Engineer: What is the target, and where does the binder sit on it?

Analyst: It is an indigoidine synthesis protein from Staphylococcus, possibly just one domain of it. The site is mainly one face of a helix, with nonpolar and aromatic side chains between charged ones. All structures and outcomes here are computed rather than measured, with each edit judged by comparing predicted interfaces.

Engineer: The target sequence is MNFDNYIFDFDGTLADTTSCHVYATQQAFKKLKLEEPSVDKILEALDVSLDESFKIVANQELTEQELKQLVHTYHIYYSEYEIHYLKEYSGIS

The starting design, a 66-residue minibinder, is MSELVRIAAEIVEFGPDFGEDQLARAAAYYYKYENGIEMSDDEFDMLYERFYPLIRAIRAERRRQQ

This is the structural model for those sequences.
Amino acid sequence: MNFDNYIFDFDGTLADTTSCHVYATQQAFKKLKLEEPSVDKILEALDVSLDESFKIVANQELTEQELKQLVHTYHIYYSEYEIHYLKEYSGIS
Amino acid sequence: MSELVRIAAEIVEFGPDFGEDQLARAAAYYYKYENGIEMSDDEFDMLYERFYPLIRAIRAERRRQQ
């Protein structure tokens, strides 16, 4: 195996999934020009599905199209943060 | 259109200026989300390997049409 595989998700994940989630949520709302939800509000909505968390943290009703766009954009930013975080942890810049 | 091609096209649409590696990872995560499944690291990697060339091809084609 290569060095990239020593970072497993088996209890002690090197990437903090909560930090990834907060970043990705804020960036997705910002990208769609929606009011960026606060960290506290996002953290209060961690125990629900992704769709429900977006409905909770939004300060407006979300259309089905907006929700779809948020979910796609969220995953893009989640991947961005995760890749950057893994590179920084491994010493690769 | 196949599910993988559709997801790849949607990811490229929403993130046209992001790196191909990032978009391929995002597509694999979205596949997991949309299908409501858990995936092992190996299954994720196989899906990533399928998405990467699709994303690259879609992005190249759209840039040729601009």
């Amino acid at each position: 195996m290569n060095f990239d595989n020593y970072i497993f998700d088996f209890d002690g994940t090197l990437a903090d999934t909560t930090s990834c989630h907060v970043y990705a949520t804020q960036q997705a709302f910002k990208k769609l020009k929606l009011e960026e939800p606060s960290v506290d509000k996002i953290l209060e909505a961690l125990d629900v599905s992704l769709d429900e968390s977006f409905k909770i943290v939004a300060n407006q009703e979300l259309t089905e199209q907006e929700l779809k766009q948020l979910v796609h954009t969220y995953h893009i930013y989640y991947s961005e943060y995760e890749i950057h975080y893994l590179k920084e942890y491994s010493g690769i810049s | 259109m196949s599910e993988l091609v559709r997801i790849a096209a949607e990811i490229v649409e929403f993130g046209p200026d992001f790196g191909e590696d990032q978009l391929a990872r995002a597509a694999a995560y979205y596949y997991k989300y949309e299908n409501g499944i858990e995936m092992s690291d190996d299954e994720f990697d196989m899906l990533y390997e399928r998405f990467y060339p699709l994303i690259r091809a879609i992005r190249a084609e759209r840039r040729r049409q601009q």

How do they meet?

Analyst: The target's helix runs through K68, H72, H75, I76, S79, E82 and I83. The binder's first helix lies against its H72 end, and F18, in the following loop, rests on target I76 and Y77. The binder's second helix follows the site from Q22 to Y33. The best design so far serves as the template for each round.

Engineer: Round 1 is Y29R. The binder's tyrosine lies against target H75 and hydrogen-bonds to E82.

Analyst: The modelled interface holds level, so the template stays. Arginine contacts target Y78 and forms a salt bridge with E82, which plausibly offsets the lost ring contact.

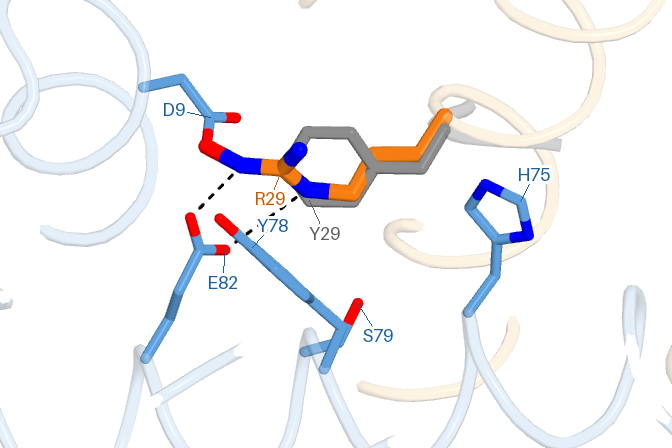
Y29R near target H75, Y78 and E82, with the old side chain gray, the new one orange and target residues blue. Here and below, any dashes link polar atoms that lie close in one sampled model; the text goes by what most predictions agree on, which may be fewer bonds.

Engineer: Round 2 combines F14A, D41R and M46R. F14 touches target Q69 and H72, while the other two have no steady contact.

Analyst: The modelled interface improves, and all three edits enter the template. A14 only grazes target H72, T73 and I76, R41 pairs with E82, and R46 makes no lasting contact. Binder Q22 gains contact with target I76 and Y29 with S79, while Y33 loses its hydrogen bond to target D51. Less bulk may let the helices settle, or the new charge may help, but no edit is isolated.

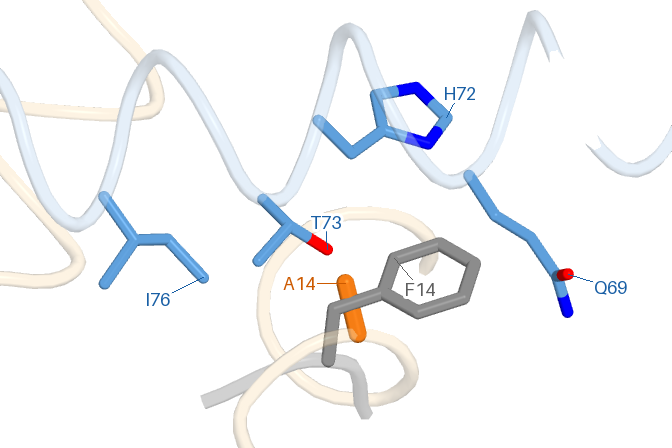
F14A beside target Q69, H72, T73 and I76.

Engineer: Round 3 is M39L, at a binder loop residue with no steady contact.

Analyst: The modelled interface is essentially unchanged, and the edit is dropped. Leucine just brushes target F10. Binder R41 loses its salt bridge at no evident cost, suggesting that pairing matters little.

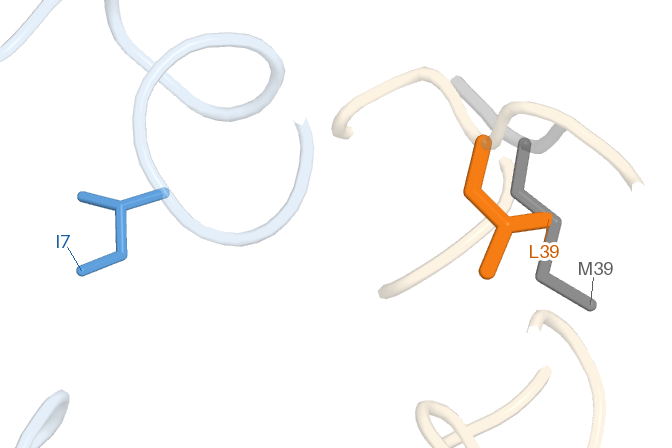
M39L near target I7.

Engineer: Round 4 brings A26E, Y29L and K32R. A26 sits against target H75 and I76. Y29 touches target Y6, H75, Y78, S79 and E82, and K32 skims target N5 and Y6.

Analyst: The modelled interface deteriorates sharply, with no reliable placement of the binder. Glutamate may force bulk and charge into a tight spot, and leucine cannot hydrogen-bond to target E82, but their effects cannot be separated.

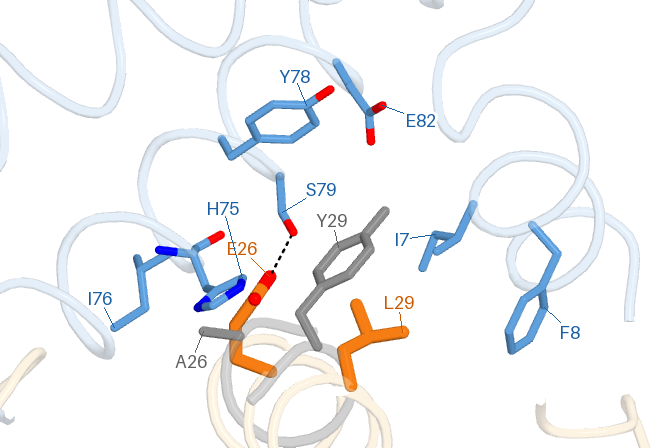
Y29L and A26E among target H75, I76, Y78, S79 and E82.

Engineer: Round 5 has E10K, F18R and R41N. E10 hydrogen-bonds to target H72, F18 covers target I76 and Y77, and R41 pairs with target E82.

Analyst: Here the modelled interface deteriorates severely, leaving no trustworthy pose. Lysine puts positive charge near target K68, and arginine brings charge to a nonpolar patch. Either could be responsible, and R41N cannot be ruled out.

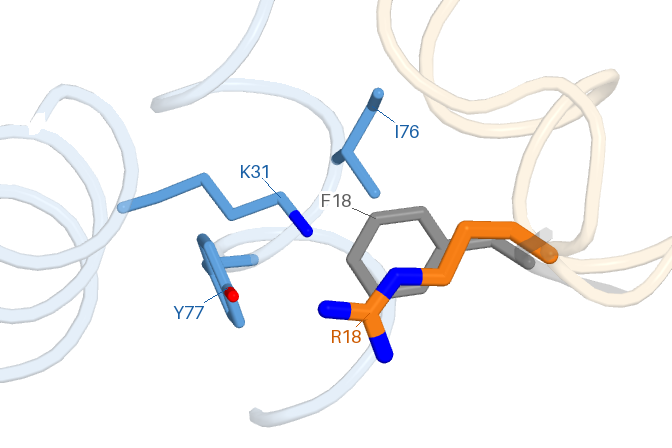
F18R laid onto the template's pose, near target K31, I76 and Y77.

Engineer: Round 6 is Y33S alone. The tyrosine nestles against target L50, V71 and H75.

Analyst: That one edit makes the modelled interface deteriorate drastically, and the binder's position becomes uncertain. Serine is probably too short to span those residues, which suggests the ring anchors this end of the helix.

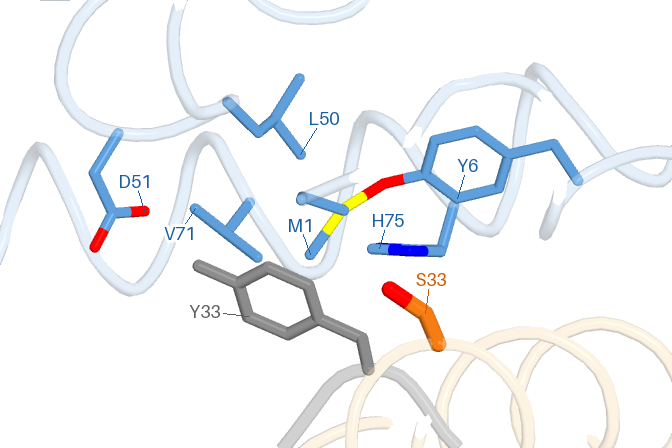
Y33S with target L50, D51, V71 and H75.

Engineer: Round 7 joins E10R, I11V and R41L. E10 touches target H72, I11 touches target H72 and I76, and R41 reaches target E82.

Analyst: The modelled interface deteriorates steeply, without a dependable pose. Valine offers less nonpolar surface, and position 10 again turns positive. Both rounds that reverse this charge also replace R41, so the case against the reversal is only suggestive.

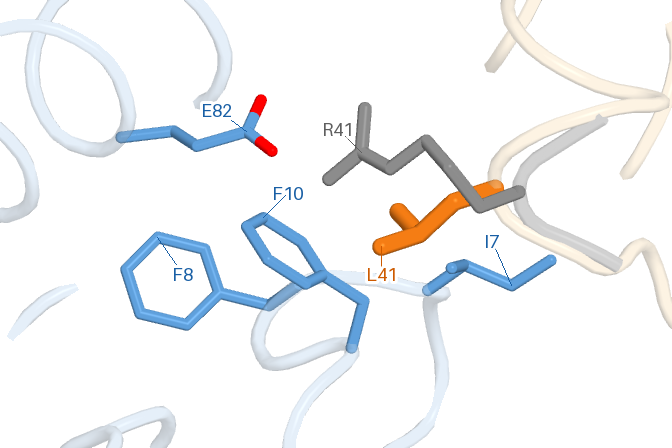
R41L laid onto the template's pose, near target I7, F8, F10 and E82.

Engineer: Round 8 is F18M, replacing the ring that rests on target I76 and Y77.

Analyst: The modelled interface deteriorates, and the template keeps F18. Methionine reaches the same two residues, so the contacts alone don't explain it. A flat, rigid ring may cover them better than a flexible chain.

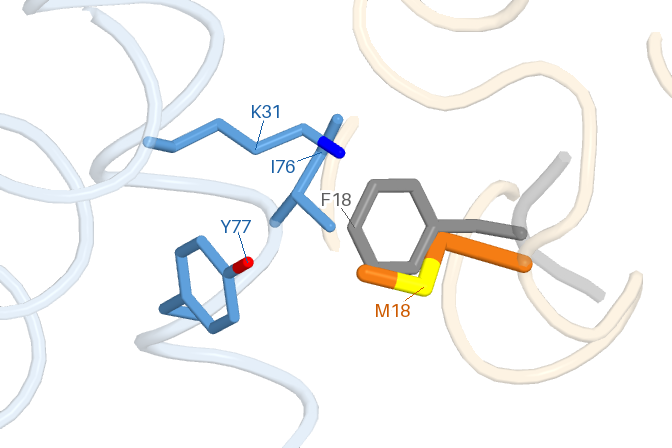
F18M next to target K31, I76 and Y77.

Engineer: Round 9 makes Q22H, Y29N and R41Y. Q22 touches target I76 and E80, hydrogen-bonding to I76's backbone and, through a backbone contact, to S79. Y29 spreads from target Y6 to E82, and R41 also meets E82.

Analyst: With these, the modelled interface deteriorates. H22 touches only target I83, N29 keeps just the hydrogen bond to E82, and Y41 has no stable partner. The thinner packing probably matters, though no single edit can be blamed.

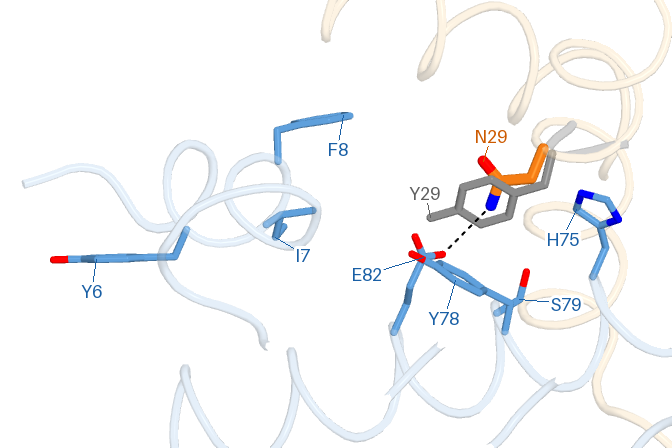
Y29N among target Y6, H75, Y78, S79 and E82.

Engineer: Round 10 is A26Y, where the alanine faces target H75 and I76.

Analyst: The modelled interface deteriorates heavily, and no convincing arrangement emerges. The helices approach closely here, likely leaving no room for a ring.

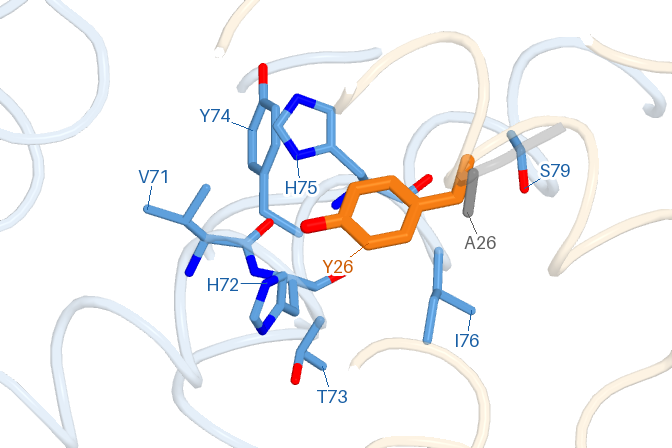
A26Y laid onto the template's pose, beside target H72, H75, I76 and S79.

Engineer: Round 11 is Q22T by itself. The glutamine contacts target I76, S79 and E80.

Analyst: The modelled interface improves greatly, and T22 joins the template. Threonine fits against all three and hydrogen-bonds to E80. Binder F18 now reaches target E80, A26 gains a backbone hydrogen bond with target S79, and Y29 trades target S79 for F8. Binder R41's salt bridge disappears. A short side chain with both a methyl and a hydroxyl probably lets the helix seat more snugly.

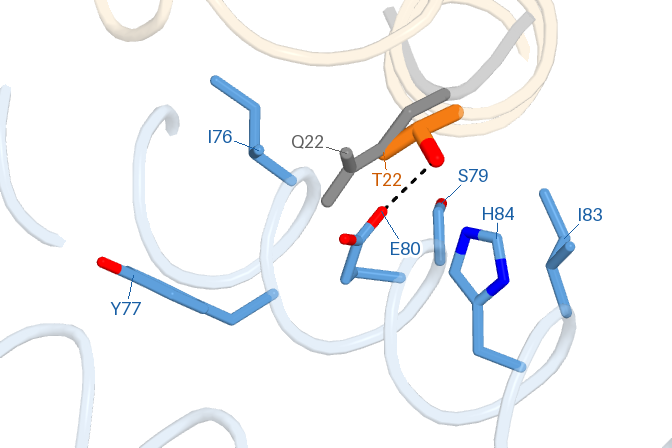
Q22T among target I76, S79, E80 and I83.

Engineer: Round 12 is V5E, at a first-helix position with no steady target contact.

Analyst: The modelled interface stays about the same, as does the template. Glutamate finds no partner either, as expected away from the site.

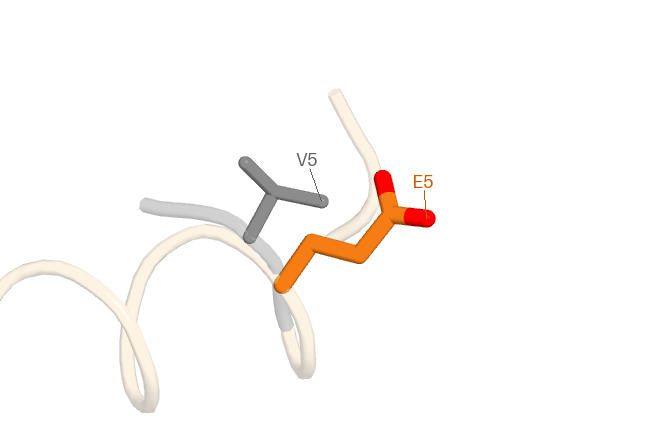
V5E, with no target residue close enough to draw.

Engineer: Round 13 groups S2T, D17E and D21E. Only D21 has a steady contact, with target I83.

Analyst: There is little change in the modelled interface, and none is kept. T2 stays clear of the target, E17 forms a salt bridge with target K31, and E21 adds one with K87 while still touching I83. Such peripheral pairs may gain little because water competes for the charges.

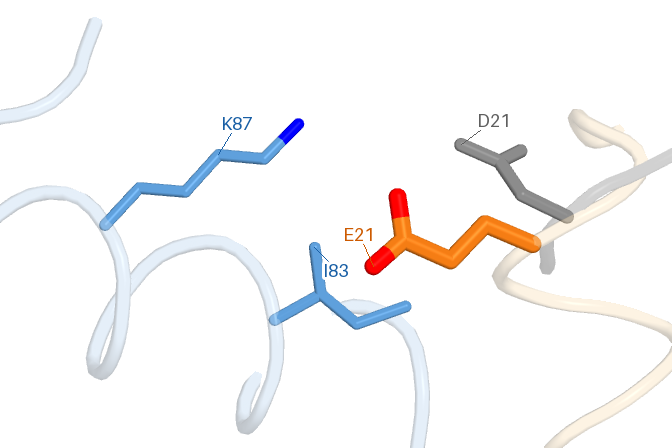
D21E near target I83 and K87.

Engineer: Round 14 takes D17E alone, where the loop aspartate has no regular partner.

Analyst: The modelled interface neither improves nor deteriorates appreciably, so D17 remains. The longer side chain reaches target K31 again, with no apparent benefit.

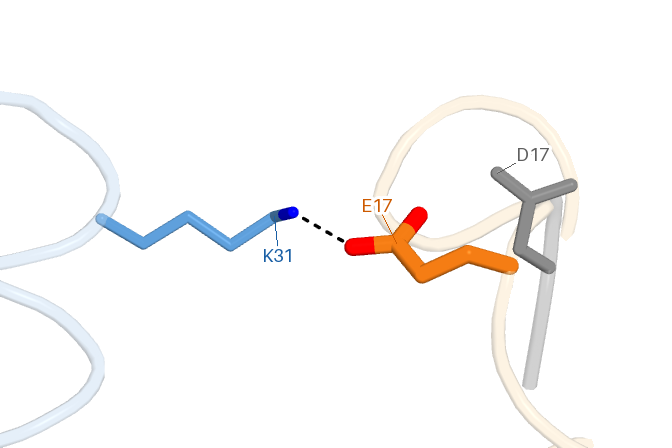
D17E near target K31.

Engineer: Round 15 combines L23N, Y29M and S40Y. L23 leans on target I76, Y29 meets target F8, H75, Y78 and E82, and S40 has no steady contact.

Analyst: The modelled interface deteriorates by a wide margin, and the binder shifts. N23 loses contact, M29 lies against target S79, E82, I83 and L86, and Y40 touches K87. Binder T22 also leaves target I76, and Y33 leaves target D51. Losing nonpolar cover on I76 could contribute, but the edits are confounded.

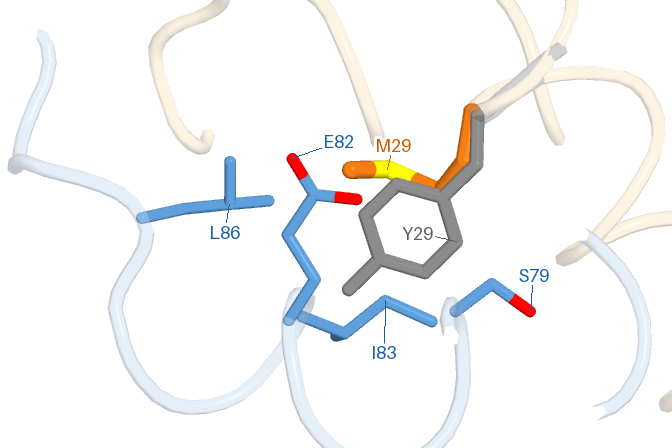
Y29M with the old binder laid onto the new pose, near target S79, E82, I83 and L86.

Engineer: Round 16 is D21E alone. The aspartate touches target I83.

Analyst: No real change shows in the modelled interface, and the edit is set aside. E21 keeps that contact and pairs with target K87, while binder R25 loses touch with target S79. Neither edge salt bridge helps noticeably on its own.

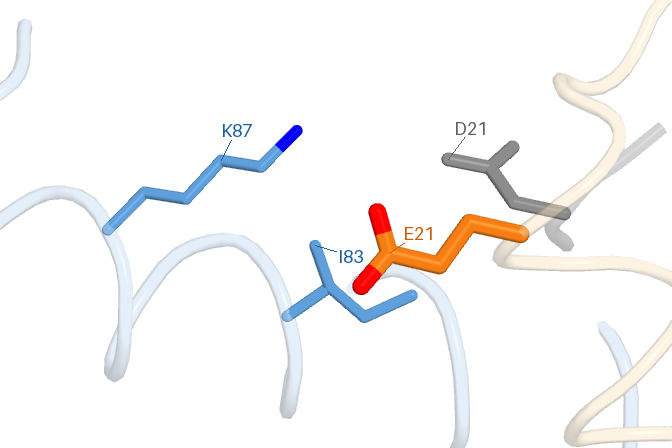
D21E with target I83 and K87.

Engineer: Round 17 is R56Q, at a third-helix position without a steady contact.

Analyst: The modelled interface is comparable, and the template stands. Glutamine makes no steady contact either. Binder Y29 and F44 both lose target F8, suggesting those contacts are dispensable.

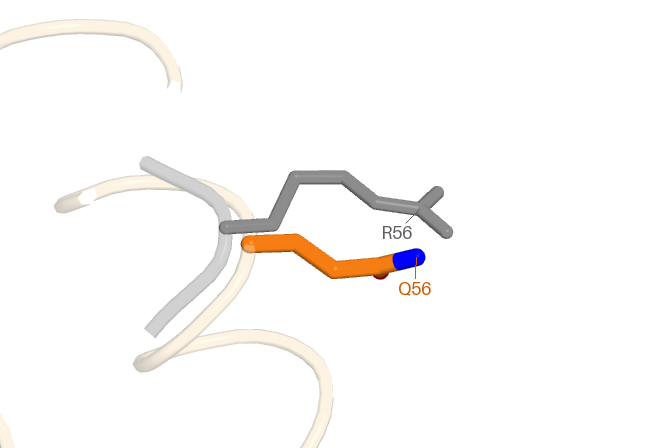
R56Q, with no target residue near enough to show.

Engineer: Round 18 is A26V. The alanine sits against target H75 and I76 and has a backbone hydrogen bond with S79.

Analyst: The modelled interface deteriorates dramatically, with no credible docking. Even two extra methyl groups seem too much, although valine's weaker preference for helices could contribute. Crowding would also fit the tyrosine and glutamate variants.

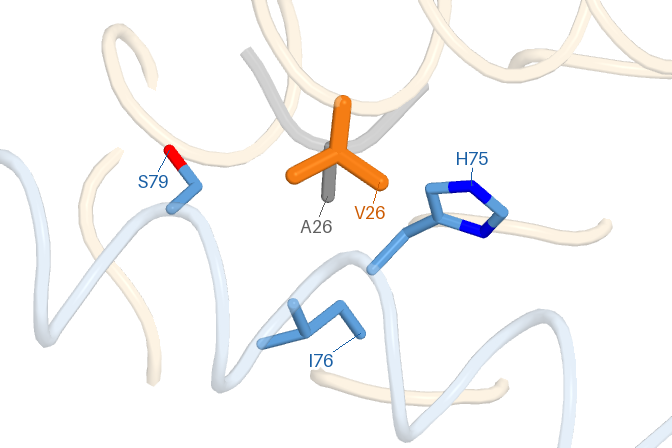
A26V against target H75, I76 and S79.

Engineer: Which design comes out best?

Analyst: The template from round 11, carrying F14A, Q22T, D41R and M46R. Its modelled interface improves greatly on the start and is confidently predicted, though real binding is unknown. Its sequence is MSELVRIAAEIVEAGPDFGEDTLARAAAYYYKYENGIEMSRDEFDRLYERFYPLIRAIRAERRRQQ

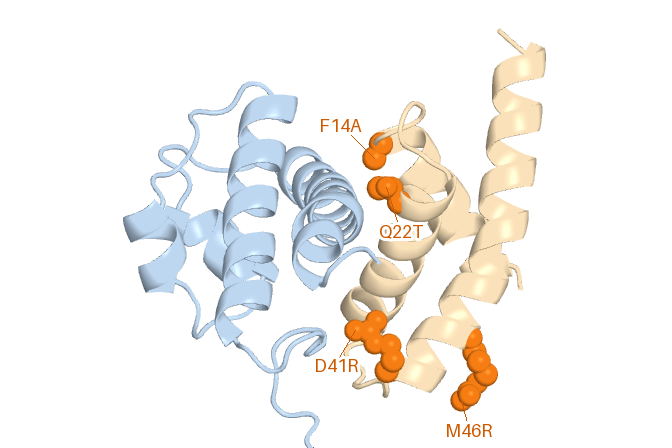
The final complex, with the target pale blue, the binder pale orange and side chains that differ from the start as orange spheres.

Engineer: What does this target want from a binder?

Analyst: The predictions favor a helix lying close against target H75, I76 and S79, with a tiny alanine at binder position 26 and threonine at 22 to meet target E80. They favor aromatic rings on either side: F18 over target I76 and Y77, and Y33 against L50, V71 and H75. Binder position 29 suits a long side chain that can bond to target E82, either tyrosine or arginine.

With less certainty, they favor keeping binder E10 near target K68 and H72, and nonpolar I11 and L23 on target I76. Binder R25 and Y30 also contact the site but are never varied. The predictions argue against enlarging position 26 or replacing the rings at 18 and 33, and show little gain from extra salt bridges at the edge.